# Nanobody mutations against a bacterial cupin type-2 domain-containing protein

Target, a bacterial cupin type-2 domain-containing protein: MEPFIVTLEPATVKASKTSVHDGEEFIFVLEGEMEVILGNHTDVLYPGDSIYYDSNIPHRVQCHQDKMTRILAVLYTSNI

Starting nanobody (numbered sequentially along the chain): EVQLVESGGGLVQAGGSLRLSCVASGILLEDSVLAWYRQPPGNERDWVATIVEDETFYADSVKGRFTVSRDNAKNTLYLQMNSLEPEDTATYYCWDLLNDIWGQGTLVTVSS

Predicted starting complex, target first:
Amino acid sequence: MEPFIVTLEPATVKASKTSVHDGEEFIFVLEGEMEVILGNHTDVLYPGDSIYYDSNIPHRVQCHQDKMTRILAVLYTSNI
Amino acid sequence: EVQLVESGGGLVQAGGSLRLSCVASGILLEDSVLAWYRQPPGNERDWVATIVEDETFYADSVKGRFTVSRDNAKNTLYLQMNSLEPEDTATYYCWDLLNDIWGQGTLVTVSS
């Protein structure tokens, strides 16, 4: 596994797409406010908040209310 | 075995300064993501600061007063705390996010 710092900007919200893939994701919010869409649910996360989910659930992350957002993402892949 | 040990806590008057240390063994801190948390008496653990590589991030309540840093040669994480307030009274913990390892904490008491 490898950690990534990702910047979410208003321009990327317009281009963002729902993802589905094998594995799991951990996201920690460092700056700004992150909107996460998991299946039918939407939540807003603030700095210091984190979320962990199965990537097989349709998911999308984007900044909330045009606030530039920085997150730490850790992706776990499952290989059997 | 990965182990984190915090030190440097103590009693300090409001407006004072204190530097906390978190010494790691069994892992290189430069290869991980490190954070400081604090737990005020009778309350939940609160995020304070995170360092990822060379970038630092802070909770709004400590921004401008606290500075997180890492010394890779000493495998040590630091938290420099300035302009301390009674509300900063807490047990301070370091956290290795990638290995999910916590230290045992160091108590900081800020008197008015």
């Amino acid at each position: 596994m490898e950690p990534f710092i990702v910047t979410l900007e208003p321009a990327t919200v317009k281009a963002s797409k729902t993802s589905v893939h094998d594995g799991e994701e951990f996201i920690f919010v460092l700056e700004g406010e992150m909107e996460v869409i998991l299946g039918n649910h939407t939540d807003v996360l603030y700095p210091g908040d984190s979320i962990y989910y199965d990537s097989n659930i349709p998911h999308r992350v984007q900044c909330h209310q045009d606030k530039m957002t920085r997150i730490l993402a850790v992706l776990y892949t499952s290989n059997i | 075995e990965v182990q984190l040990v915090e030190s440097g806590g103590g009693l300090v008057q409001a407006g004072g300064s204190l530097r906390l240390s978190c010494v790691a063994s069994g892992i290189l801190l430069e290869d991980s993501v490190l954070a400081w948390y604090r737990q005020p008496p009778g309350n939940e653990r609160d995020w304070v600061a995170t360092i990822v590589e060379d970038e630092t991030f802070y909770a709004d309540s400590v921004k401008g007063r606290f500075t997180v840093s890492r010394d890779n040669a000493k495998n040590t994480l630091y938290l420099q705390m300035n302009s301390l307030e009674p509300e900063d009274t807490a047990t301070y913990y370091c956290w290795d996010l990638l290995n999910d390892i916590w230290g045992q904490g160091t108590l900081v008491t800020v008197s008015s």

All structures, and all verdicts on whether a mutation strengthened, weakened or preserved binding, came from computation rather than measurement.

## Trial 1: T50S/E55Y/F57I/L97F

Predicted affinity fell sharply relative to the starting sequence, which remained the parent. In the parent's CDR2, Thr50 touched target Leu30, Glu55 formed a salt bridge with target Arg70, and Phe57 lay against target Leu30 and Glu31. Leu97 in CDR3 met target Phe26, Phe28 and Leu72. The variant could not be placed reliably, and no single mutation could be blamed.

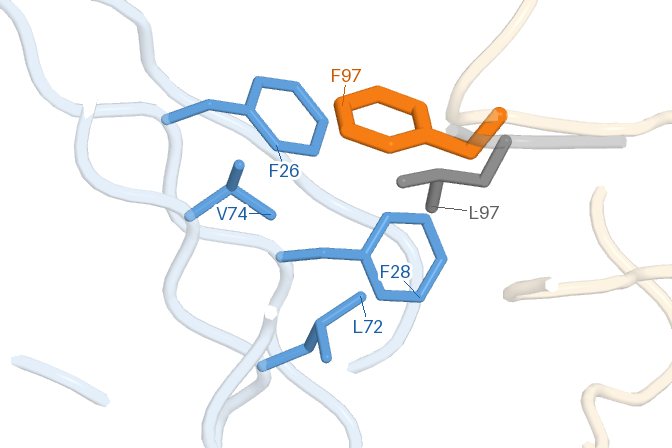
L97F laid onto the parent's pose near target Phe26, Phe28 and Leu72, with the old side chain gray, the new one orange and target residues blue. These views use one predicted model apiece and draw its polar contacts as dashes; the discussion ignores those that don't recur across predictions.

## Trial 2: D31T/T50L/V52Y/L98I

This variant was superior by the score and became the parent sequence. Leu50 reached target Phe28 as well as Leu30. Val52 had touched only target Ile5, whereas Tyr52 also lay against Pro3 and hydrogen-bonded to its backbone. In CDR3, Ile98 kept target Pro3 but lost Met1, while CDR1 position 31 made no lasting contact before or after.

Elsewhere, framework Trp47 gained target Leu30, Glu55 gained target Ile5, and Leu97 lost target Phe28. The larger CDR2 side chains plausibly covered the hydrophobic surface better, though this trial did not isolate them.

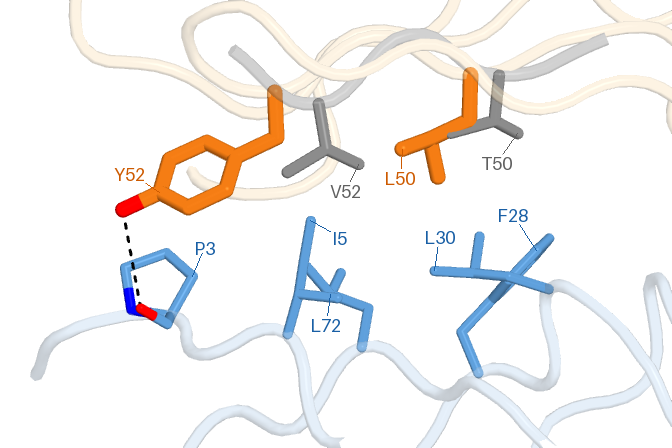
V52Y and T50L with target Pro3, Ile5, Phe28, Leu30 and Leu72.

## Trial 3: L50I/Y52N

The pair was predicted to be very harmful and was dropped. No dependable binding geometry emerged. Isoleucine branches closer to the backbone than leucine and may have fitted target Phe28 and Leu30 poorly, while asparagine lacked the ring that had covered target Pro3 and Ile5.

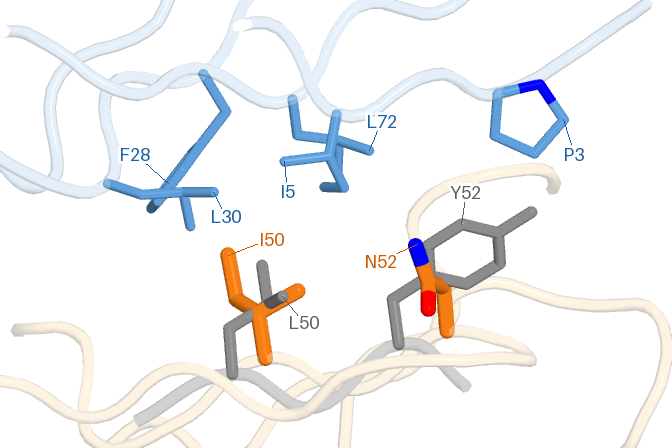
L50I and Y52N with target Pro3, Ile5, Phe28, Leu30 and Leu72.

## Trial 4: L50M/Y52F/E55G/L97F

By the model, this variant was far less likely to bind than the parent. Its position on the target was uncertain. Phe52 lacked the hydroxyl that presumably bonded to the target backbone, and Gly55 could not pair with target Arg70. Either loss, or the reshaped hydrophobic side chains at binder positions 50 and 97, could have mattered.

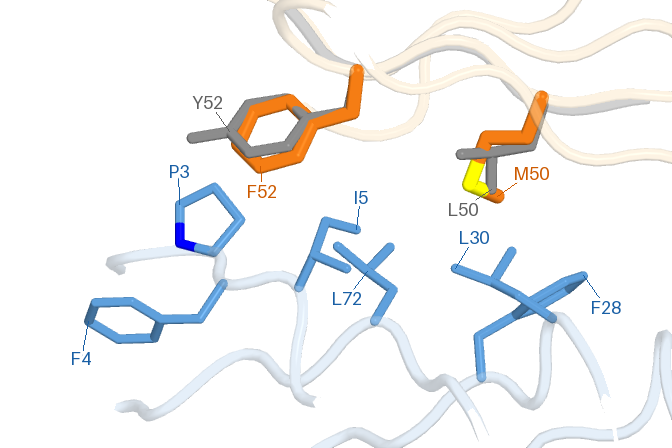
Y52F and L50M with target Pro3, Ile5, Phe28, Leu30 and Leu72.

## Trial 5: F57Q

Predicted affinity dropped steeply, so the parent stayed. Phe57 had spanned target Ile5, Leu30, Glu31 and Arg70, and with glutamine the model found no convincing complex. A flat ring can cover both aliphatic residues and the nonpolar stems of charged ones, which a flexible amide probably could not do.

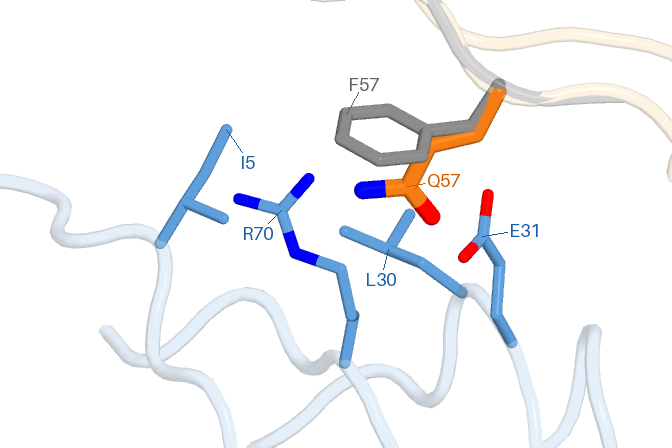
F57Q laid onto the parent's pose beside target Ile5, Leu30, Glu31 and Arg70.

## Trial 6: L29V

The mutation was predicted to be helpful and was carried forward. Neither leucine nor valine at this CDR1 position kept in contact with the target, although binder Trp95 and Leu97 both picked up target Phe28. An indirect shift of the loops was possible, but the mutated residue's contacts did not explain the gain.

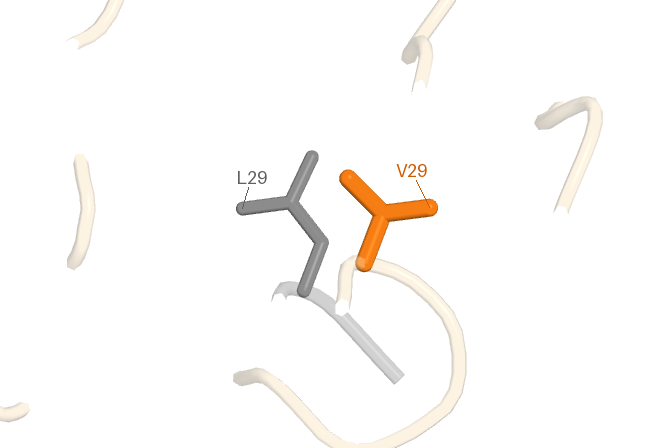
L29V, with no target residue close enough to be drawn.

## Trial 7: Y52W/L97M

This variant was inferior by the score and was not kept. Trp52 retained the tyrosine's contacts with target Pro3, Ile5 and Leu72 but lost the backbone hydrogen bond. Met97 met target Phe26, Phe28 and Leu72, as leucine had. The missing bond was the most visible explanation, though the more flexible methionine might also have carried a cost.

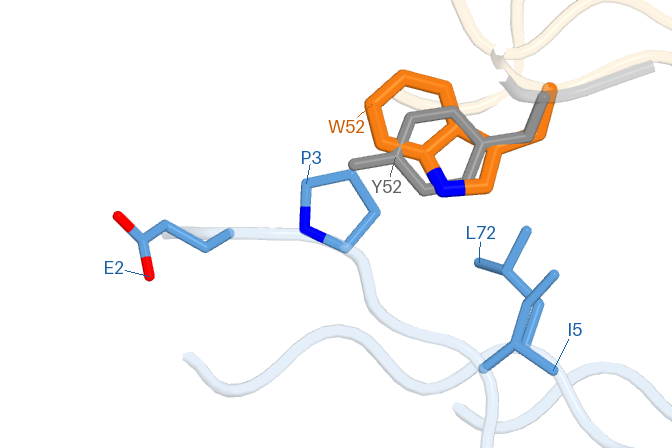
Y52W with target Glu2, Pro3, Ile5 and Leu72.

## Trial 8: V33F/F57D

The model rated this pair much less likely to bind, and it was discarded. The variant had no trustworthy placement. Val33 in CDR1 had sat against target Pro3 and Leu72, where phenylalanine may have been too bulky. Asp57 replaced the ring with a negative charge at a site bordered by target Leu30 and Glu31.

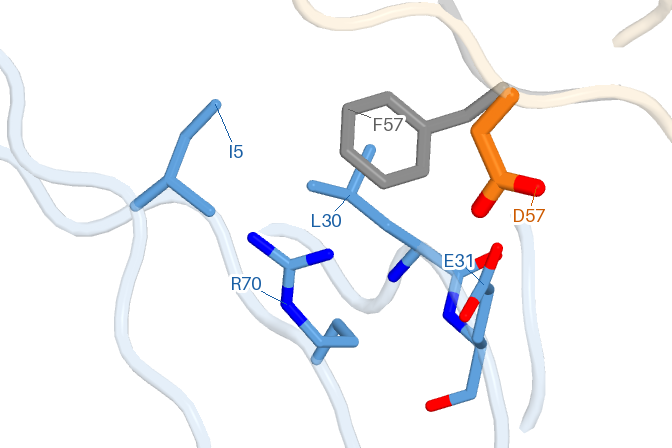
F57D laid onto the parent's pose beside target Ile5, Leu30, Glu31 and Arg70.

## Trial 9: E55Y/F57D/L97F/I98R

The set was far inferior to the parent by the score. It gave no reliable complex to inspect. The mutations removed the partner of target Arg70, enlarged Leu97, and put charges in place of Phe57 and Ile98, the latter having touched target Pro3 and Val74. Burying charge on such nonpolar surfaces is usually costly.

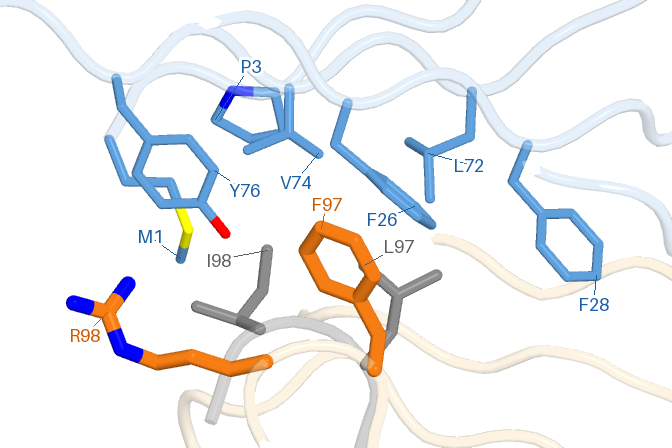
L97F and I98R with target Pro3, Phe26, Phe28, Leu72 and Val74.

## Trial 10: L50S/Y52T/F57I/I98L

A large fall in predicted affinity left the parent unchanged. The binding geometry was again unresolved. Three CDR2 side chains shrank together, probably uncovering the target surface from Pro3 and Ile5 to Phe28 and Leu30. Any effect of the conservative swap at binder position 98 was masked.

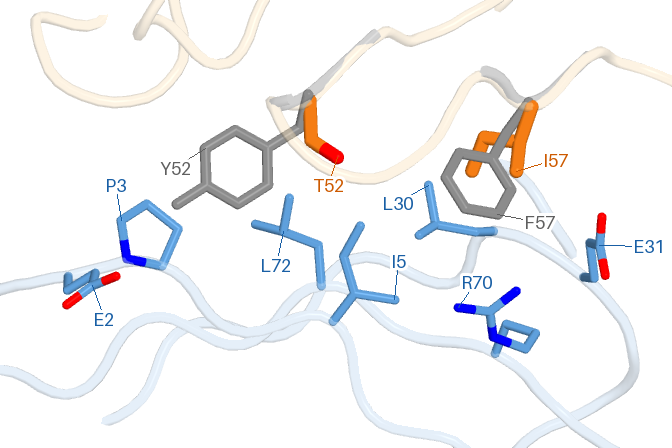
F57I and Y52T laid onto the parent's pose near target Pro3, Ile5, Leu30, Glu31 and Arg70.

## Trial 11: E53Q/W95V

Predicted affinity rose, and this variant became the parent sequence. In CDR2, Glu53 had made no lasting contact, while Gln53 grazed target Glu2. In CDR3, Val95 gave up the tryptophan's contact with target Phe28. Ile98 gained target Phe26 and lost Val74, Trp47 lost target Leu30, and Leu97 lost target Leu72.

With more contacts lost than gained, packing did not account for the result. Removing a negative charge near target Glu2 may have eased repulsion, but neither mutation was tested alone.

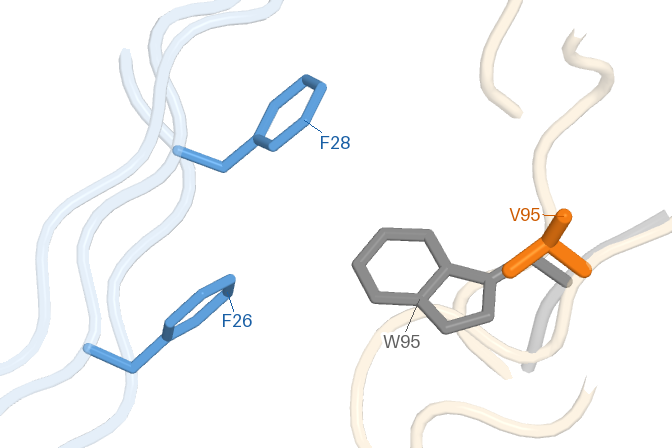
W95V with target Phe26 and Phe28.

## Trial 12: F57G

This single mutation was predicted to be severely harmful and was rejected. Gly57 only brushed target Leu30 and Arg70, and the contacts with target Ile5 and Glu31 disappeared. Together with F57Q, this suggested that the ring itself anchored this part of the interface.

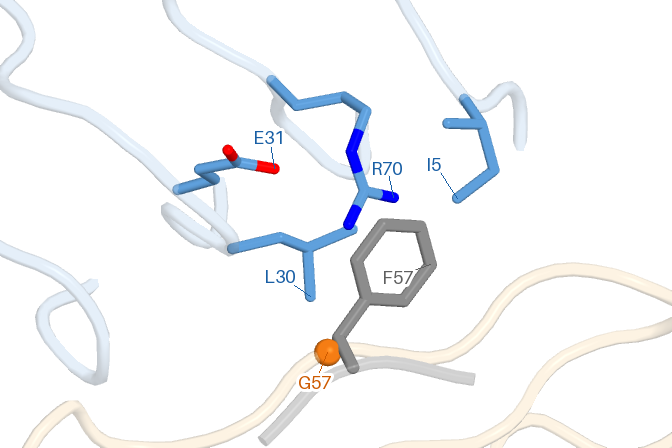
F57G with target Ile5, Leu30, Glu31 and Arg70.

## Trial 13: V29L/L50T/Y52V/Q53E

Restoring these starting residues made binding far less likely, by the model. Thr50 kept target Leu30 but lost Phe28. Val52 kept only target Ile5, without the hydrogen bond. Glu53 no longer approached target Glu2, Glu55 lost target Ile5, and position 29 still made no lasting contact. The thinner CDR2 interface was the likely cause.

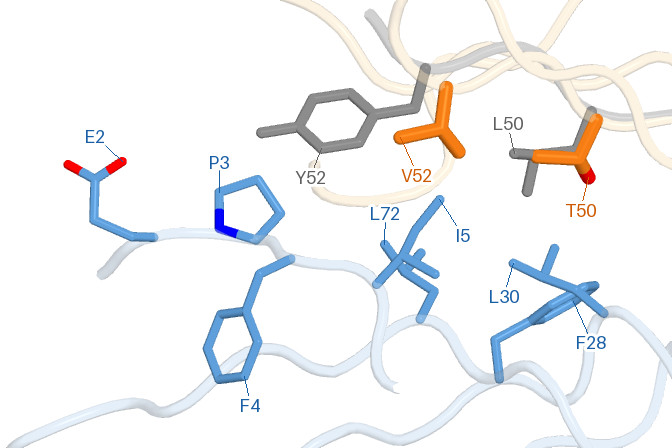
Y52V and L50T with target Pro3, Ile5, Phe28, Leu30 and Leu72.

## Trial 14: I98L

The swap was predicted to be harmless, with no clear benefit, so the parent kept Ile98. Leu98 preserved the contacts with target Pro3 and Phe26 and added Val74, while Trp47 regained target Leu30. This site appeared to accept either aliphatic shape, and the extra contacts brought no evident advantage.

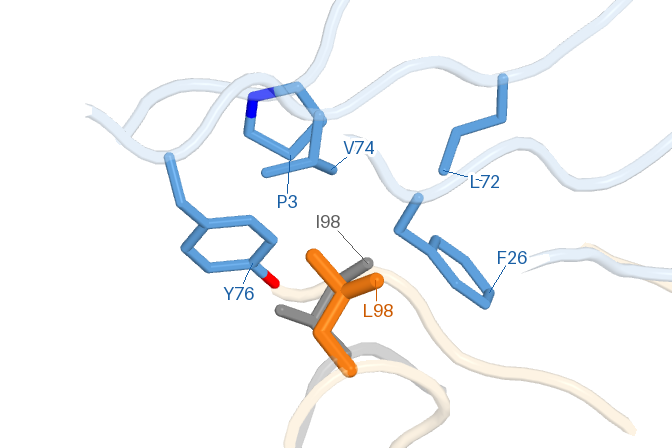
I98L with target Pro3, Phe26, Leu72, Val74 and Tyr76.

## Trial 15: Y52E/L97I

By the score, the pair was markedly inferior and was set aside. Glu52 only skimmed target Pro3, Ile5 and Leu72 and made no backbone hydrogen bond. Ile97 kept target Phe26 and Phe28, while Trp47 gained target Leu30 and Glu55 lost target Ile5. The carboxylate on a nonpolar patch was the likelier culprit.

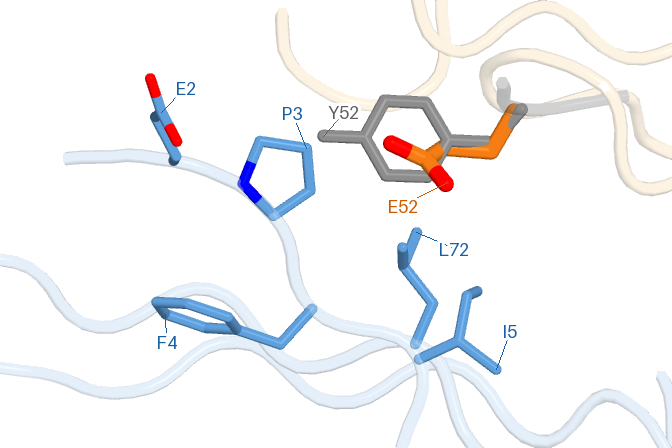
Y52E with target Glu2, Pro3, Ile5 and Leu72.

## Trial 16: Y52V

Predicted affinity fell a long way, and the parent kept Tyr52. Valine held target Ile5 but lost Pro3, Leu72 and the hydrogen bond, and binder Val33 also lost target Leu72. This isolated the tyrosine as a major contributor, probably through both its ring and its hydroxyl.

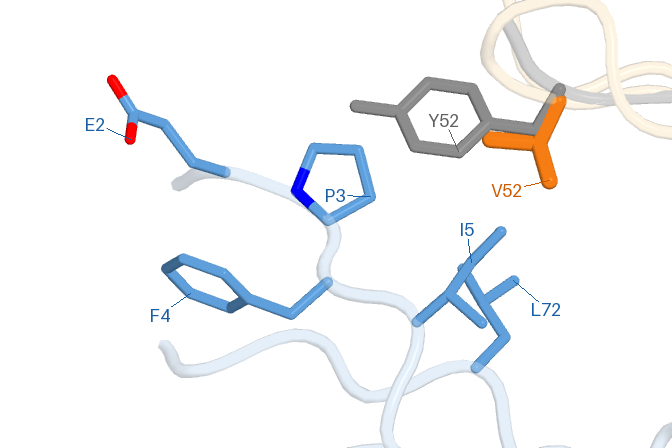
Y52V with target Glu2, Pro3, Ile5 and Leu72.

## Trial 17: E55Y/F57W

These mutations were predicted to be strongly harmful and were not adopted. The model could not settle on a complex. Tyr55 could not form the salt bridge to target Arg70, and Trp57 may have been too large for the site between target Ile5, Leu30, Glu31 and Arg70. The two effects could not be separated.

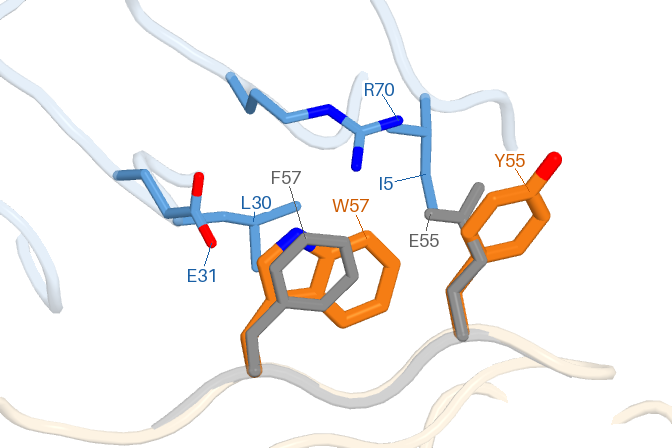
F57W and E55Y laid onto the parent's pose beside target Ile5, Leu30, Glu31 and Arg70.

## The final design and what the target favored

The best design came from trial 11 and carried L29V/D31T/T50L/V52Y/E53Q/W95V/L98I. It was far superior to the start by the score, and its interface was predicted with confidence.

Final sequence: EVQLVESGGGLVQAGGSLRLSCVASGILVETSVLAWYRQPPGNERDWVALIYQDETFYADSVKGRFTVSRDNAKNTLYLQMNSLEPEDTATYYCVDLINDIWGQGTLVTVSS

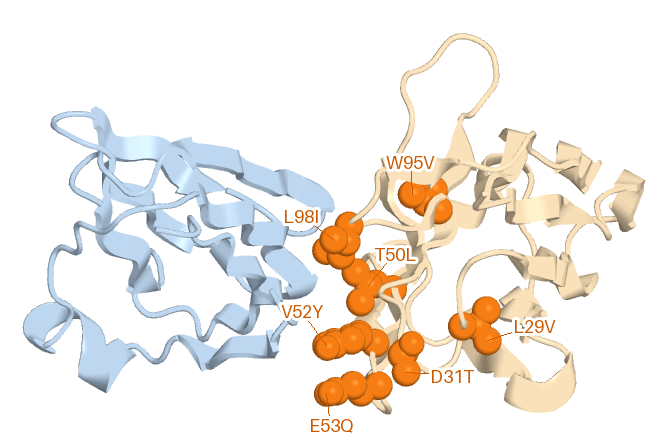
The final complex, with the target pale blue, the binder pale orange and side chains that differ from the start as orange spheres.

The predictions favored broad hydrophobic coverage of the target's strands, led by two CDR2 rings. Tyr52 covered target Pro3, Ile5 and Leu72 and hydrogen-bonded to the Pro3 backbone. Phe57 spanned target Ile5, Leu30, Glu31 and Arg70. Single mutations supported both.

Around them, the favored design had aliphatic side chains: Leu50 on target Phe28 and Leu30, Leu97 on target Phe26 and Phe28, Val33 on target Pro3 and Leu72, and isoleucine or leucine at 98 on target Pro3 and Phe26. Glu55 paired with target Arg70, and the unmutated Trp47 lay against target Phe28, Pro47 and Gly48. Positions 33, 50, 55 and 97 changed only in combinations, so their preferences were less certain, as were the benefits of Gln53 and Val95. Val29 helped in the model without a lasting target contact.

The predictions argued most firmly against replacing either CDR2 ring with a small or polar residue. More tentatively, they disfavored charges on the hydrophobic surface, loss of the salt bridge, and bulkier aromatics at binder positions 33, 52, 57 and 97.